# Side-chain edits in a minibinder against a fructose-family PTS IIA component

This site poses a problem of mixed chemistry: a binder must cover exposed hydrophobic side chains while accommodating the acidic residues and backbone groups around them. The target is the PTS system fructose subfamily IIA component from Clostridium, and the binder is a helical, 73-residue minibinder.

Target sequence: MRKILVATHGYYANGIKSSLEILTGIHDNITTINAYVSDDNVDEKLKEFFETISIEDEVVIFTDLYGGSVNQKVTGFSKDKNVFIVAGFNLSMVIETFLYTGNLTKDKINELIAANRNEMKLVEIKANDEDEKNDFFC

Starting binder sequence: MTNEELEAEIAEGHADRNLSDRTLRDALHVLMRALGRLQGISEREVGEALIDAAESLGYERLARVWREALEAS

Structure prediction before any mutation:
């Protein structure tokens, strides 16, 4: 089974889950950890998530800031585990990782990262183009 | 899970939500881009597969909104 965790400073993870549900229509899609928003500690939530993982699972963990405290905690819990950790994700990376029906490998994860890095771009505003329909979604 | 099973789950989920026509159109375009790249097929092929899933499952409004969005693109 594929298990996806999104762990972030604040409610960013919940925002990702909400957007994923709206865009894919699929509930119960990812686990979220919204760090430092309450007295609940991140370590306990990470422990609970890792206790659900079996050896047959494909596990991907998205963290917001590379090298930040959440990323460091996730990395520590992942020691000697067969998991992928992706920091600095965007929404499309999470969507594609969730929707991909093939097997996740290091090479495939790196391919998805490279492709989705290209989704971060400065939008060109075309003052003289009369037919710019759907430019943002094509 | 097969691509057909995924498409059916996607269609069922969108039919079960009270989403605006605008939001459903946006979702179609996001899914077409994502699944087209993941599956190595055209965005139009993905759109048709999703519409076919909605039609097969009897989700008439969803299929109509998605068909209109696909034909306008």
């Amino acid at each position: 089974m594929r298990k996806i965790l999104v762990a972030t400073h604040g409610y960013y993870a919940n925002g990702i889950k909400s957007s994923l549900e709206i865009l894919t229509g699929i509930h119960d899609n990812i686990t979220t950890i919204n760090a430092y928003v309450s007295d609940d500690n991140v370590d306990e939530k990470l422990k609970e998530f890792f206790e659900t993982i079996s050896i047959e699972d494909e596990v991907v963990i998205f963290t917001d800031l590379y090298g930040g405290s959440v990323n460091q905690k996730v990395t520590g819990f992942s020691k000697d585990k067969n998991v992928f950790i992706v920091a600095g994700f965007n929404l499309s990376m999470v969507i594609e990782t969730f929707l991909y029906t093939g097997n996740l490998t290091k090479d495939k994860i790196n391919e998805l990262i490279a492709a989705n890095r290209n989704e971060m771009k400065l939008v060109e505003i075309k003052a003289n183009d009369e037919d710019e329909k759907n430019d943002f979604f094509c | 899970m097969t691509n057909e099973e995924l498409e059916a789950e996607i269609a069922e989920g969108h039919a079960d939500r009270n989403l605006s026509d605008r939001t459903l159109r946006d979702a179609l375009h996001v899914l077409m881009r994502a699944l087209g790249r993941l599956q190595g097929i055209s965005e139009r092929e993905v759109g048709e597969a999703l519409i076919d899933a909605a039609e097969s499952l009897g989700y008439e409004r969803l299929a109509r909104v998605w068909r209109e969005a696909l034909e306008a693109s």

All structures and effects on binding come from computation, not experiment.

Initially, binder helix 1 meets target residues I22 to I26, L99 and T101, while helix 2 lies against target L23, T24, E96, L99, Y100, E119 and F137. Each round edits the baseline, meaning the best binder so far.

## Round 1: E9->R

With E9->R, binding is expected to increase relative to the baseline. Both side chains rest against target I26 from helix 1, but arginine adds a salt bridge to target D28. Placing a positive charge near this carboxylate plausibly explains the gain, and the edit is kept.

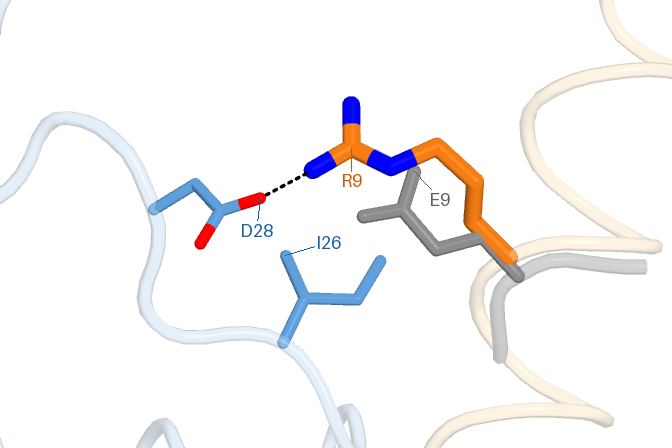
E9->R beside target I26 and D28, with the old side chain gray, the new one orange and target residues blue. These views use one predicted model apiece and draw its polar contacts as dashes; the text goes by what most predictions agree on, which may be fewer bonds.

## Round 2: I10->V, R17->K and A27->L

These edits sharply reduce predicted binding and are dropped. Binder V10 loses a marginal contact with target L99, loop residue K17 stays peripheral, and L27 still meets target L23. Binder H14 loses its hydrogen bond to the target I22 backbone and its packing against target T24 and G25, suggesting that helix 1 sits less well.

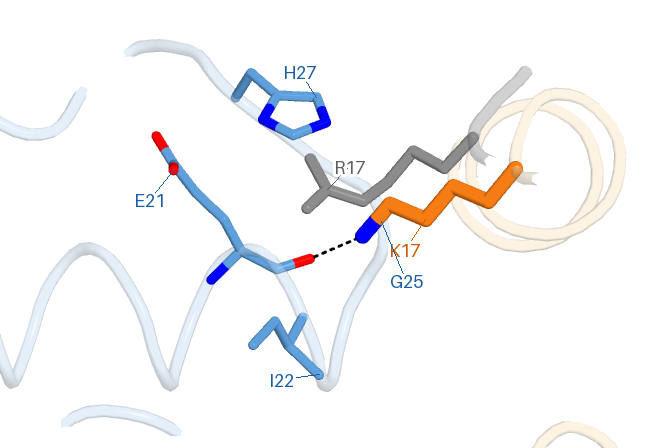
R17->K near target E21, I22, G25 and H27.

## Round 3: L19->Y and M32->R

Applied to the baseline, this pair favors modelled binding and is carried forward. In the binder loop, leucine grazes target I22, whereas tyrosine also brushes target E21 and H27. Binder position 32 has no stable contact before or after, so the contacts explain little of the gain.

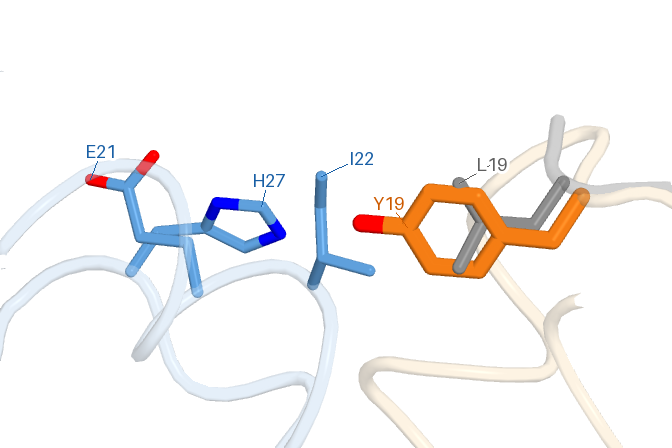
L19->Y near target E21, I22 and H27.

## Round 4: R33->K

R33->K produces predicted binding equivalent to the baseline and is not adopted. Lysine preserves the salt bridge from helix 2 to target E119. It also avoids arginine's close approach to the like charge of target K121, with no evident benefit.

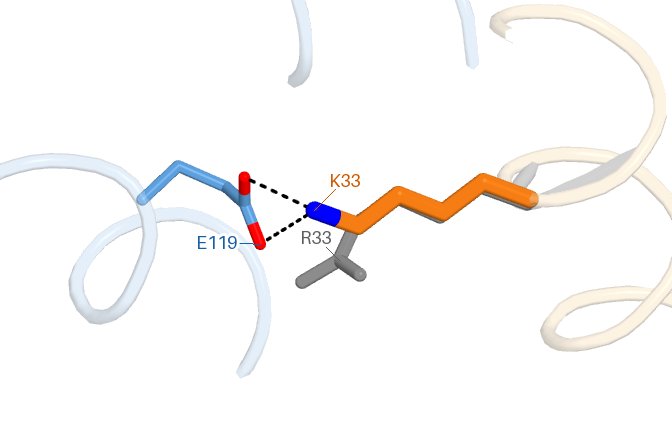
R33->K beside target E119.

## Round 5: L38->V

After L38->V, computed binding deteriorates. On helix 2, leucine lies against target E96, L99 and Y100, but the shorter valine no longer reaches L99. Reduced hydrophobic coverage is the likely cost, and leucine stays.

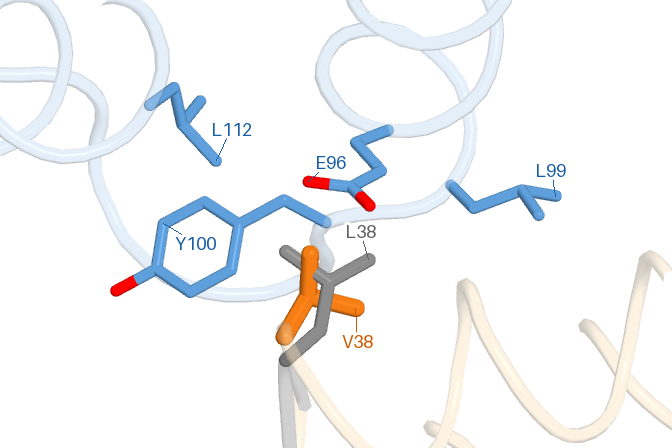
L38->V among target E96, L99, Y100 and L112.

## Round 6: L31->I and A34->S

With both edits, binding is expected to stay level with the baseline. Binder I31 keeps target T24 and adds L23, while binder S34 settles against target E96, which alanine only skims. The added helix 2 contacts bring no apparent advantage, and neither edit is kept.

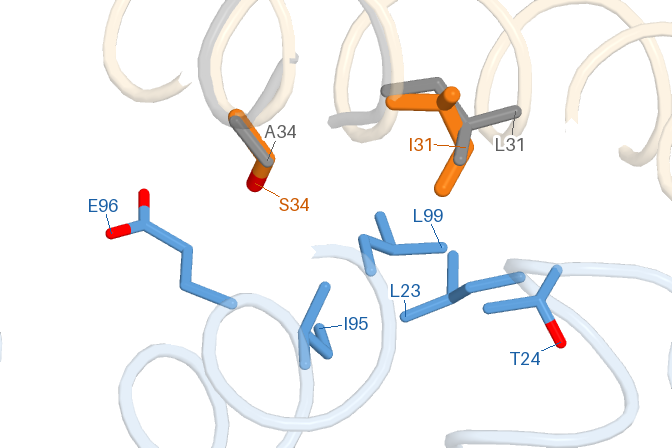
L31->I and A34->S near target L23, T24, I95, E96 and L99.

## Round 7: I10->V and Y19->D

The effect of this pair is to reduce predicted binding greatly, and it is discarded. Valine withdraws from target G25 and L99, and aspartate from target E21 and H27. Binder H14 and R17 lose their hydrogen bonds to target I22 and H27, respectively. Repulsion between aspartate and target E21 may contribute, as may the smaller side chain on helix 1.

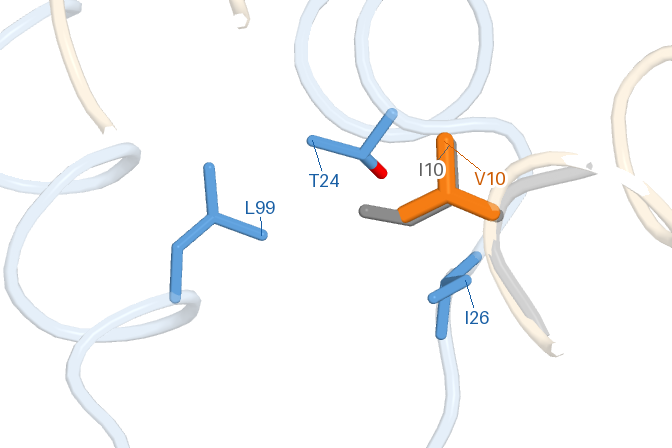
I10->V near target T24, I26 and L99.

## Round 8: Y19->R and D26->L

Applied together, these edits strongly disfavor modelled binding and are rejected. In the baseline, binder Y19 lightly touches target E21, I22 and H27, and binder D26 grazes target L23. The variant cannot be placed reliably on the target, so no new contacts can be interpreted.

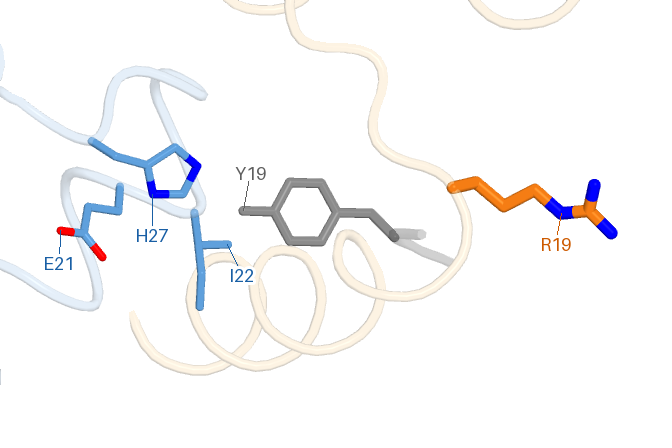
Y19->R, overlaid on the earlier design's pose, near target E21, I22 and H27.

## Round 9: I10->A and R37->N

This pair produces much looser predicted binding, and the baseline stands. Alanine loses the faint contact with target L99, and asparagine replaces the salt bridge to target E96 with a hydrogen bond. The bridge from binder R33 to target E119 also disappears. Lost charge pairing may outweigh new packing by binder H29 and V30, although neither edit is tested alone.

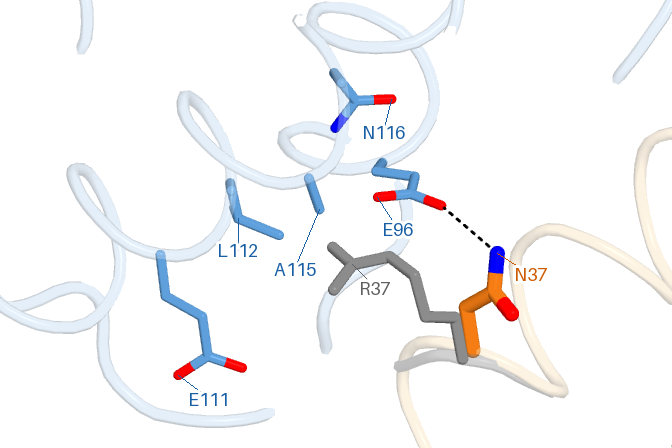
R37->N near target E96, E111, L112, A115 and N116.

## Round 10: L6->E

After L6->E, computed binding deteriorates sharply, so leucine is retained. From helix 1, leucine covers target L99 and T101, whereas glutamate keeps only L99. Holding a carboxylate against this hydrophobic residue probably carries a desolvation penalty.

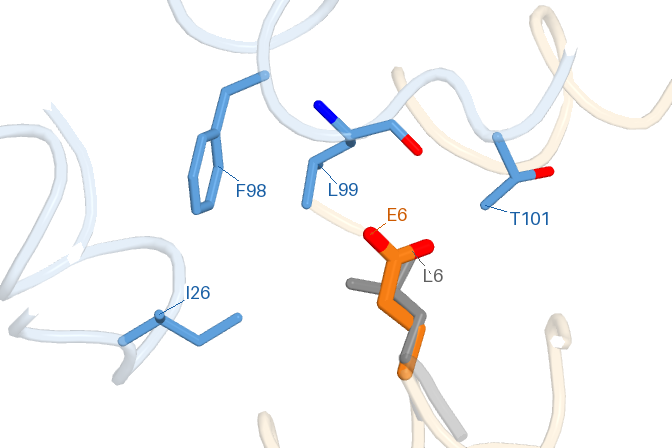
L6->E near target I26, F98, L99 and T101.

## Round 11: L31->V

With L31->V, binding is expected to match the baseline, which is unchanged. Leucine's packing against target T24 gives way to glancing contact with target L23 and T24. Binder H14 gains a hydrogen bond to the target G25 backbone, which may compensate.

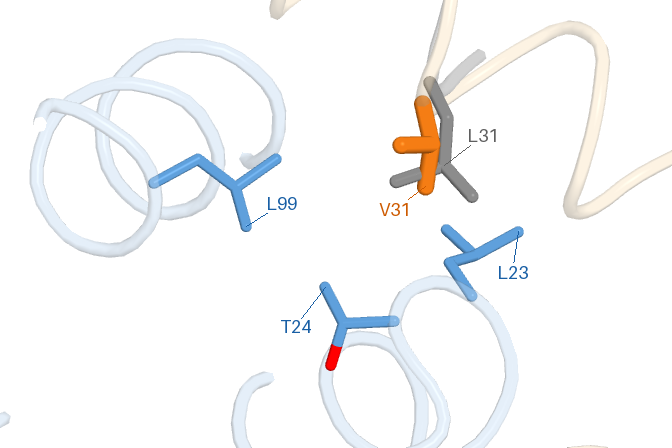
L31->V near target L23, T24 and L99.

## Round 12: N3->H, G13->S and R17->F

These edits greatly reduce predicted binding and are dropped. Histidine keeps the hydrogen bond to target T101, and serine adds one to the target G25 backbone. Phenylalanine still lies against target H27 but cannot form arginine's hydrogen bond to it. That loss may matter, but the contacts do not readily explain so large a decline.

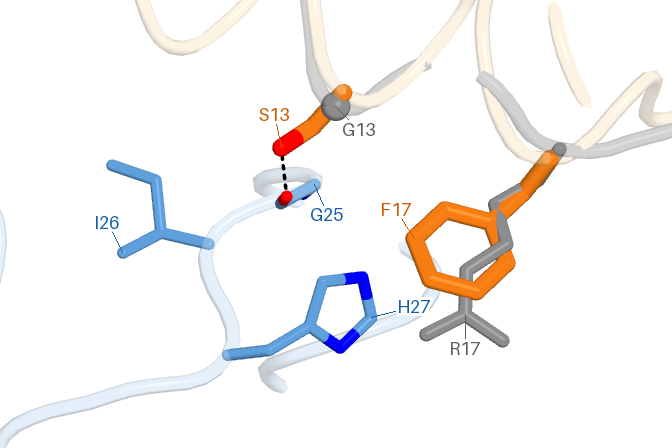
G13->S and R17->F beside target G25, I26 and H27.

## Round 13: N3->E and Y19->L

Applied to the baseline, this pair disfavors modelled binding and is not kept. Glutamate loses the hydrogen bond to target T101, leucine brushes only target I22, and binder R17 disengages from target H27. Either edit could be responsible.

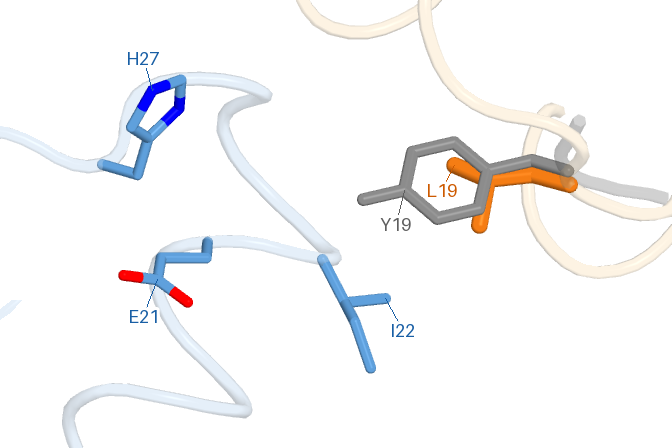
Y19->L near target E21, I22 and H27.

## Round 14: R33->M, A34->Y and L35->M

These helix 2 edits produce roughly equivalent predicted binding and are not adopted. Binder M33 gives up the salt bridge to target E119, and M35 retreats from target L99. Tyrosine, far larger than alanine, covers target S92, I95 and E96 and hydrogen-bonds to E119, while binder L31 shifts from target T24 to L99. Gains and losses plausibly cancel.

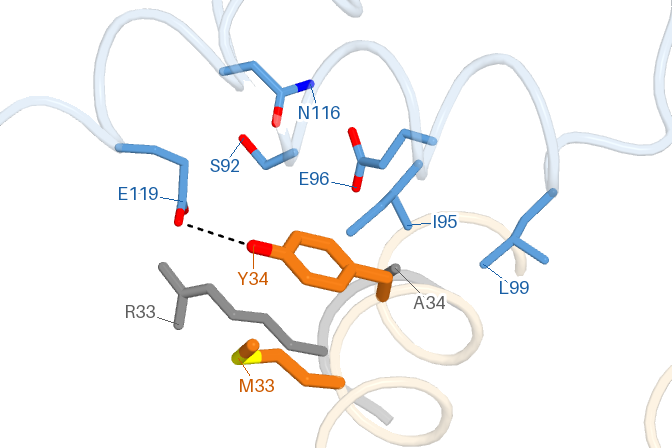
A34->Y and R33->M near target S92, I95, E96, L99, N116 and E119.

## Round 15: A27->S, L31->H and R37->N

After these edits, computed binding deteriorates severely, and the baseline stands. The original residues engage target L23, T24 and E96, respectively, but the variant has no dependable bound arrangement. Making nonpolar contacts polar while removing a salt bridge is a possible cause.

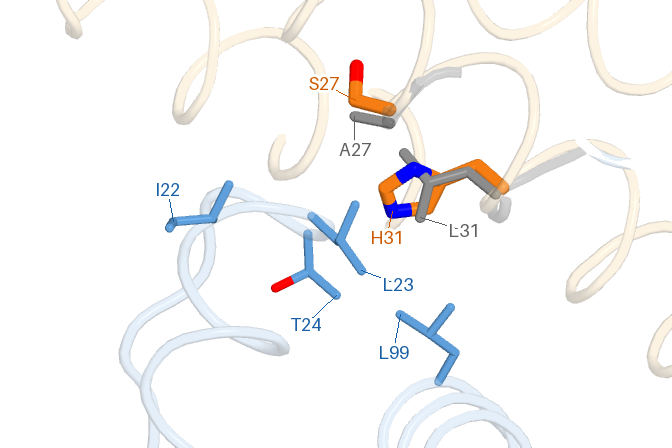
L31->H and A27->S near target I22, L23, T24 and L99.

## Round 16: A11->V, D16->Q and A49->R

With these edits, binding is expected to increase, and all are carried forward. Binder positions 11 and 16 on helix 1 and 49 on helix 3 make no persistent target contact before or after, and binder L31 loses its packing against target T24. The contacts do not explain the gain, though a less negative binder may suit this acidic target.

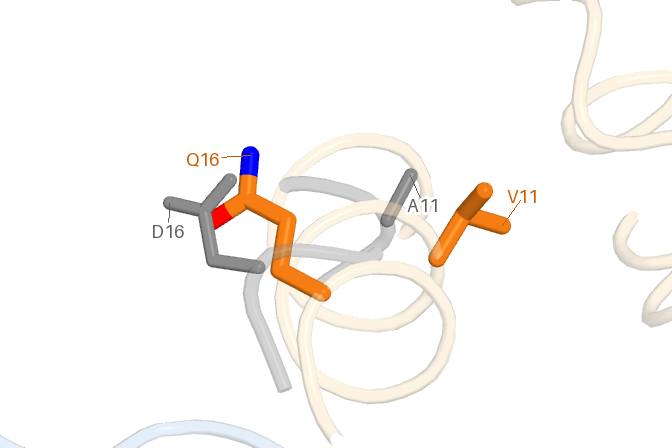
A11->V and D16->Q, with no target residue close enough to be drawn.

## Round 17: Y19->R and H29->F

This pair leaves predicted binding about as it was and is not kept. Binder Y19 rests against target I22 in this baseline, whereas arginine only skims target E21 and I22. Binder position 29 remains without a stable partner. Binder H14 exchanges its hydrogen bond to target I22 for one to G25, and binder L31 regains target T24. Arginine's tolerance here casts suspicion on D26->L in round 8, although the backgrounds differ.

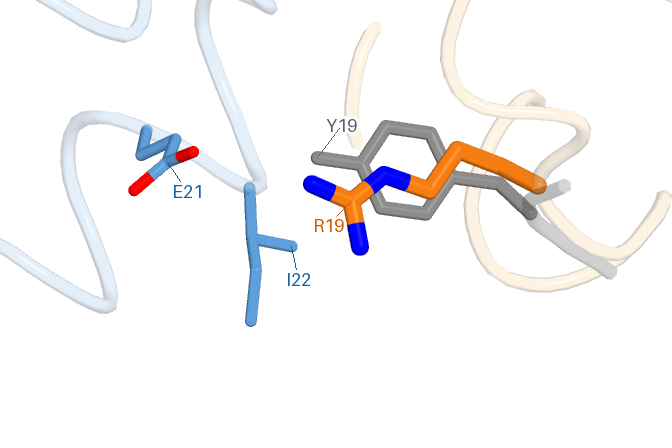
Y19->R near target E21 and I22.

## Final design: E9->R, A11->V, D16->Q, L19->Y, M32->R and A49->R

The best design is the round 16 baseline. Its modelled interface is confident, and its predicted binding is far better than that of the start.

Final binder sequence: MTNEELEARIVEGHAQRNYSDRTLRDALHVLRRALGRLQGISEREVGERLIDAAESLGYERLARVWREALEAS

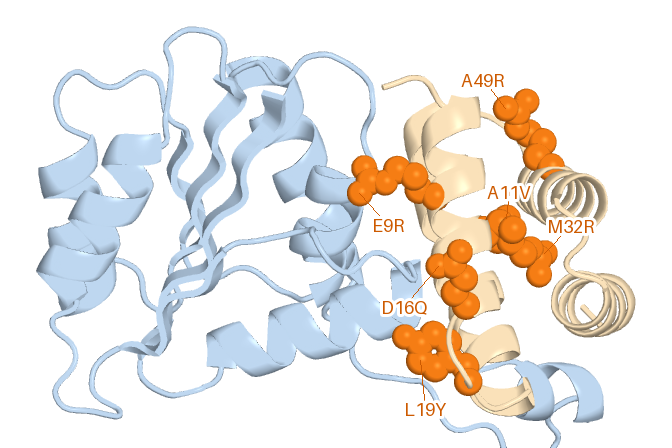
The final complex, with the target pale blue, the binder pale orange and side chains that differ from the start as orange spheres.

## What the predictions favor

The predictions favor leucine at binder positions 6 and 38, against target L99, and arginine over glutamate at position 9, near target I26 and D28. Single edits support each choice, although the D28 salt bridge is absent from the final model.

Combined edits give more tentative support to binder I10, to a positive R37 facing target E96 and E119, and to hydrogen bonds from binder N3 to target T101, H14 to the target I22 and L23 backbone, and R17 to target H27. Binder position 31 tolerates other aliphatic residues, and position 33 accepts lysine. Edits away from the interface that make the binder less negative also accompany predicted gains.

The clearest things to avoid in the binder are an acid at position 6 and a shorter side chain at 38. Shrinking position 10, placing an acid at 3 or 19, and neutralizing 37 also warrant caution, as each occurs only in combinations predicted to weaken binding.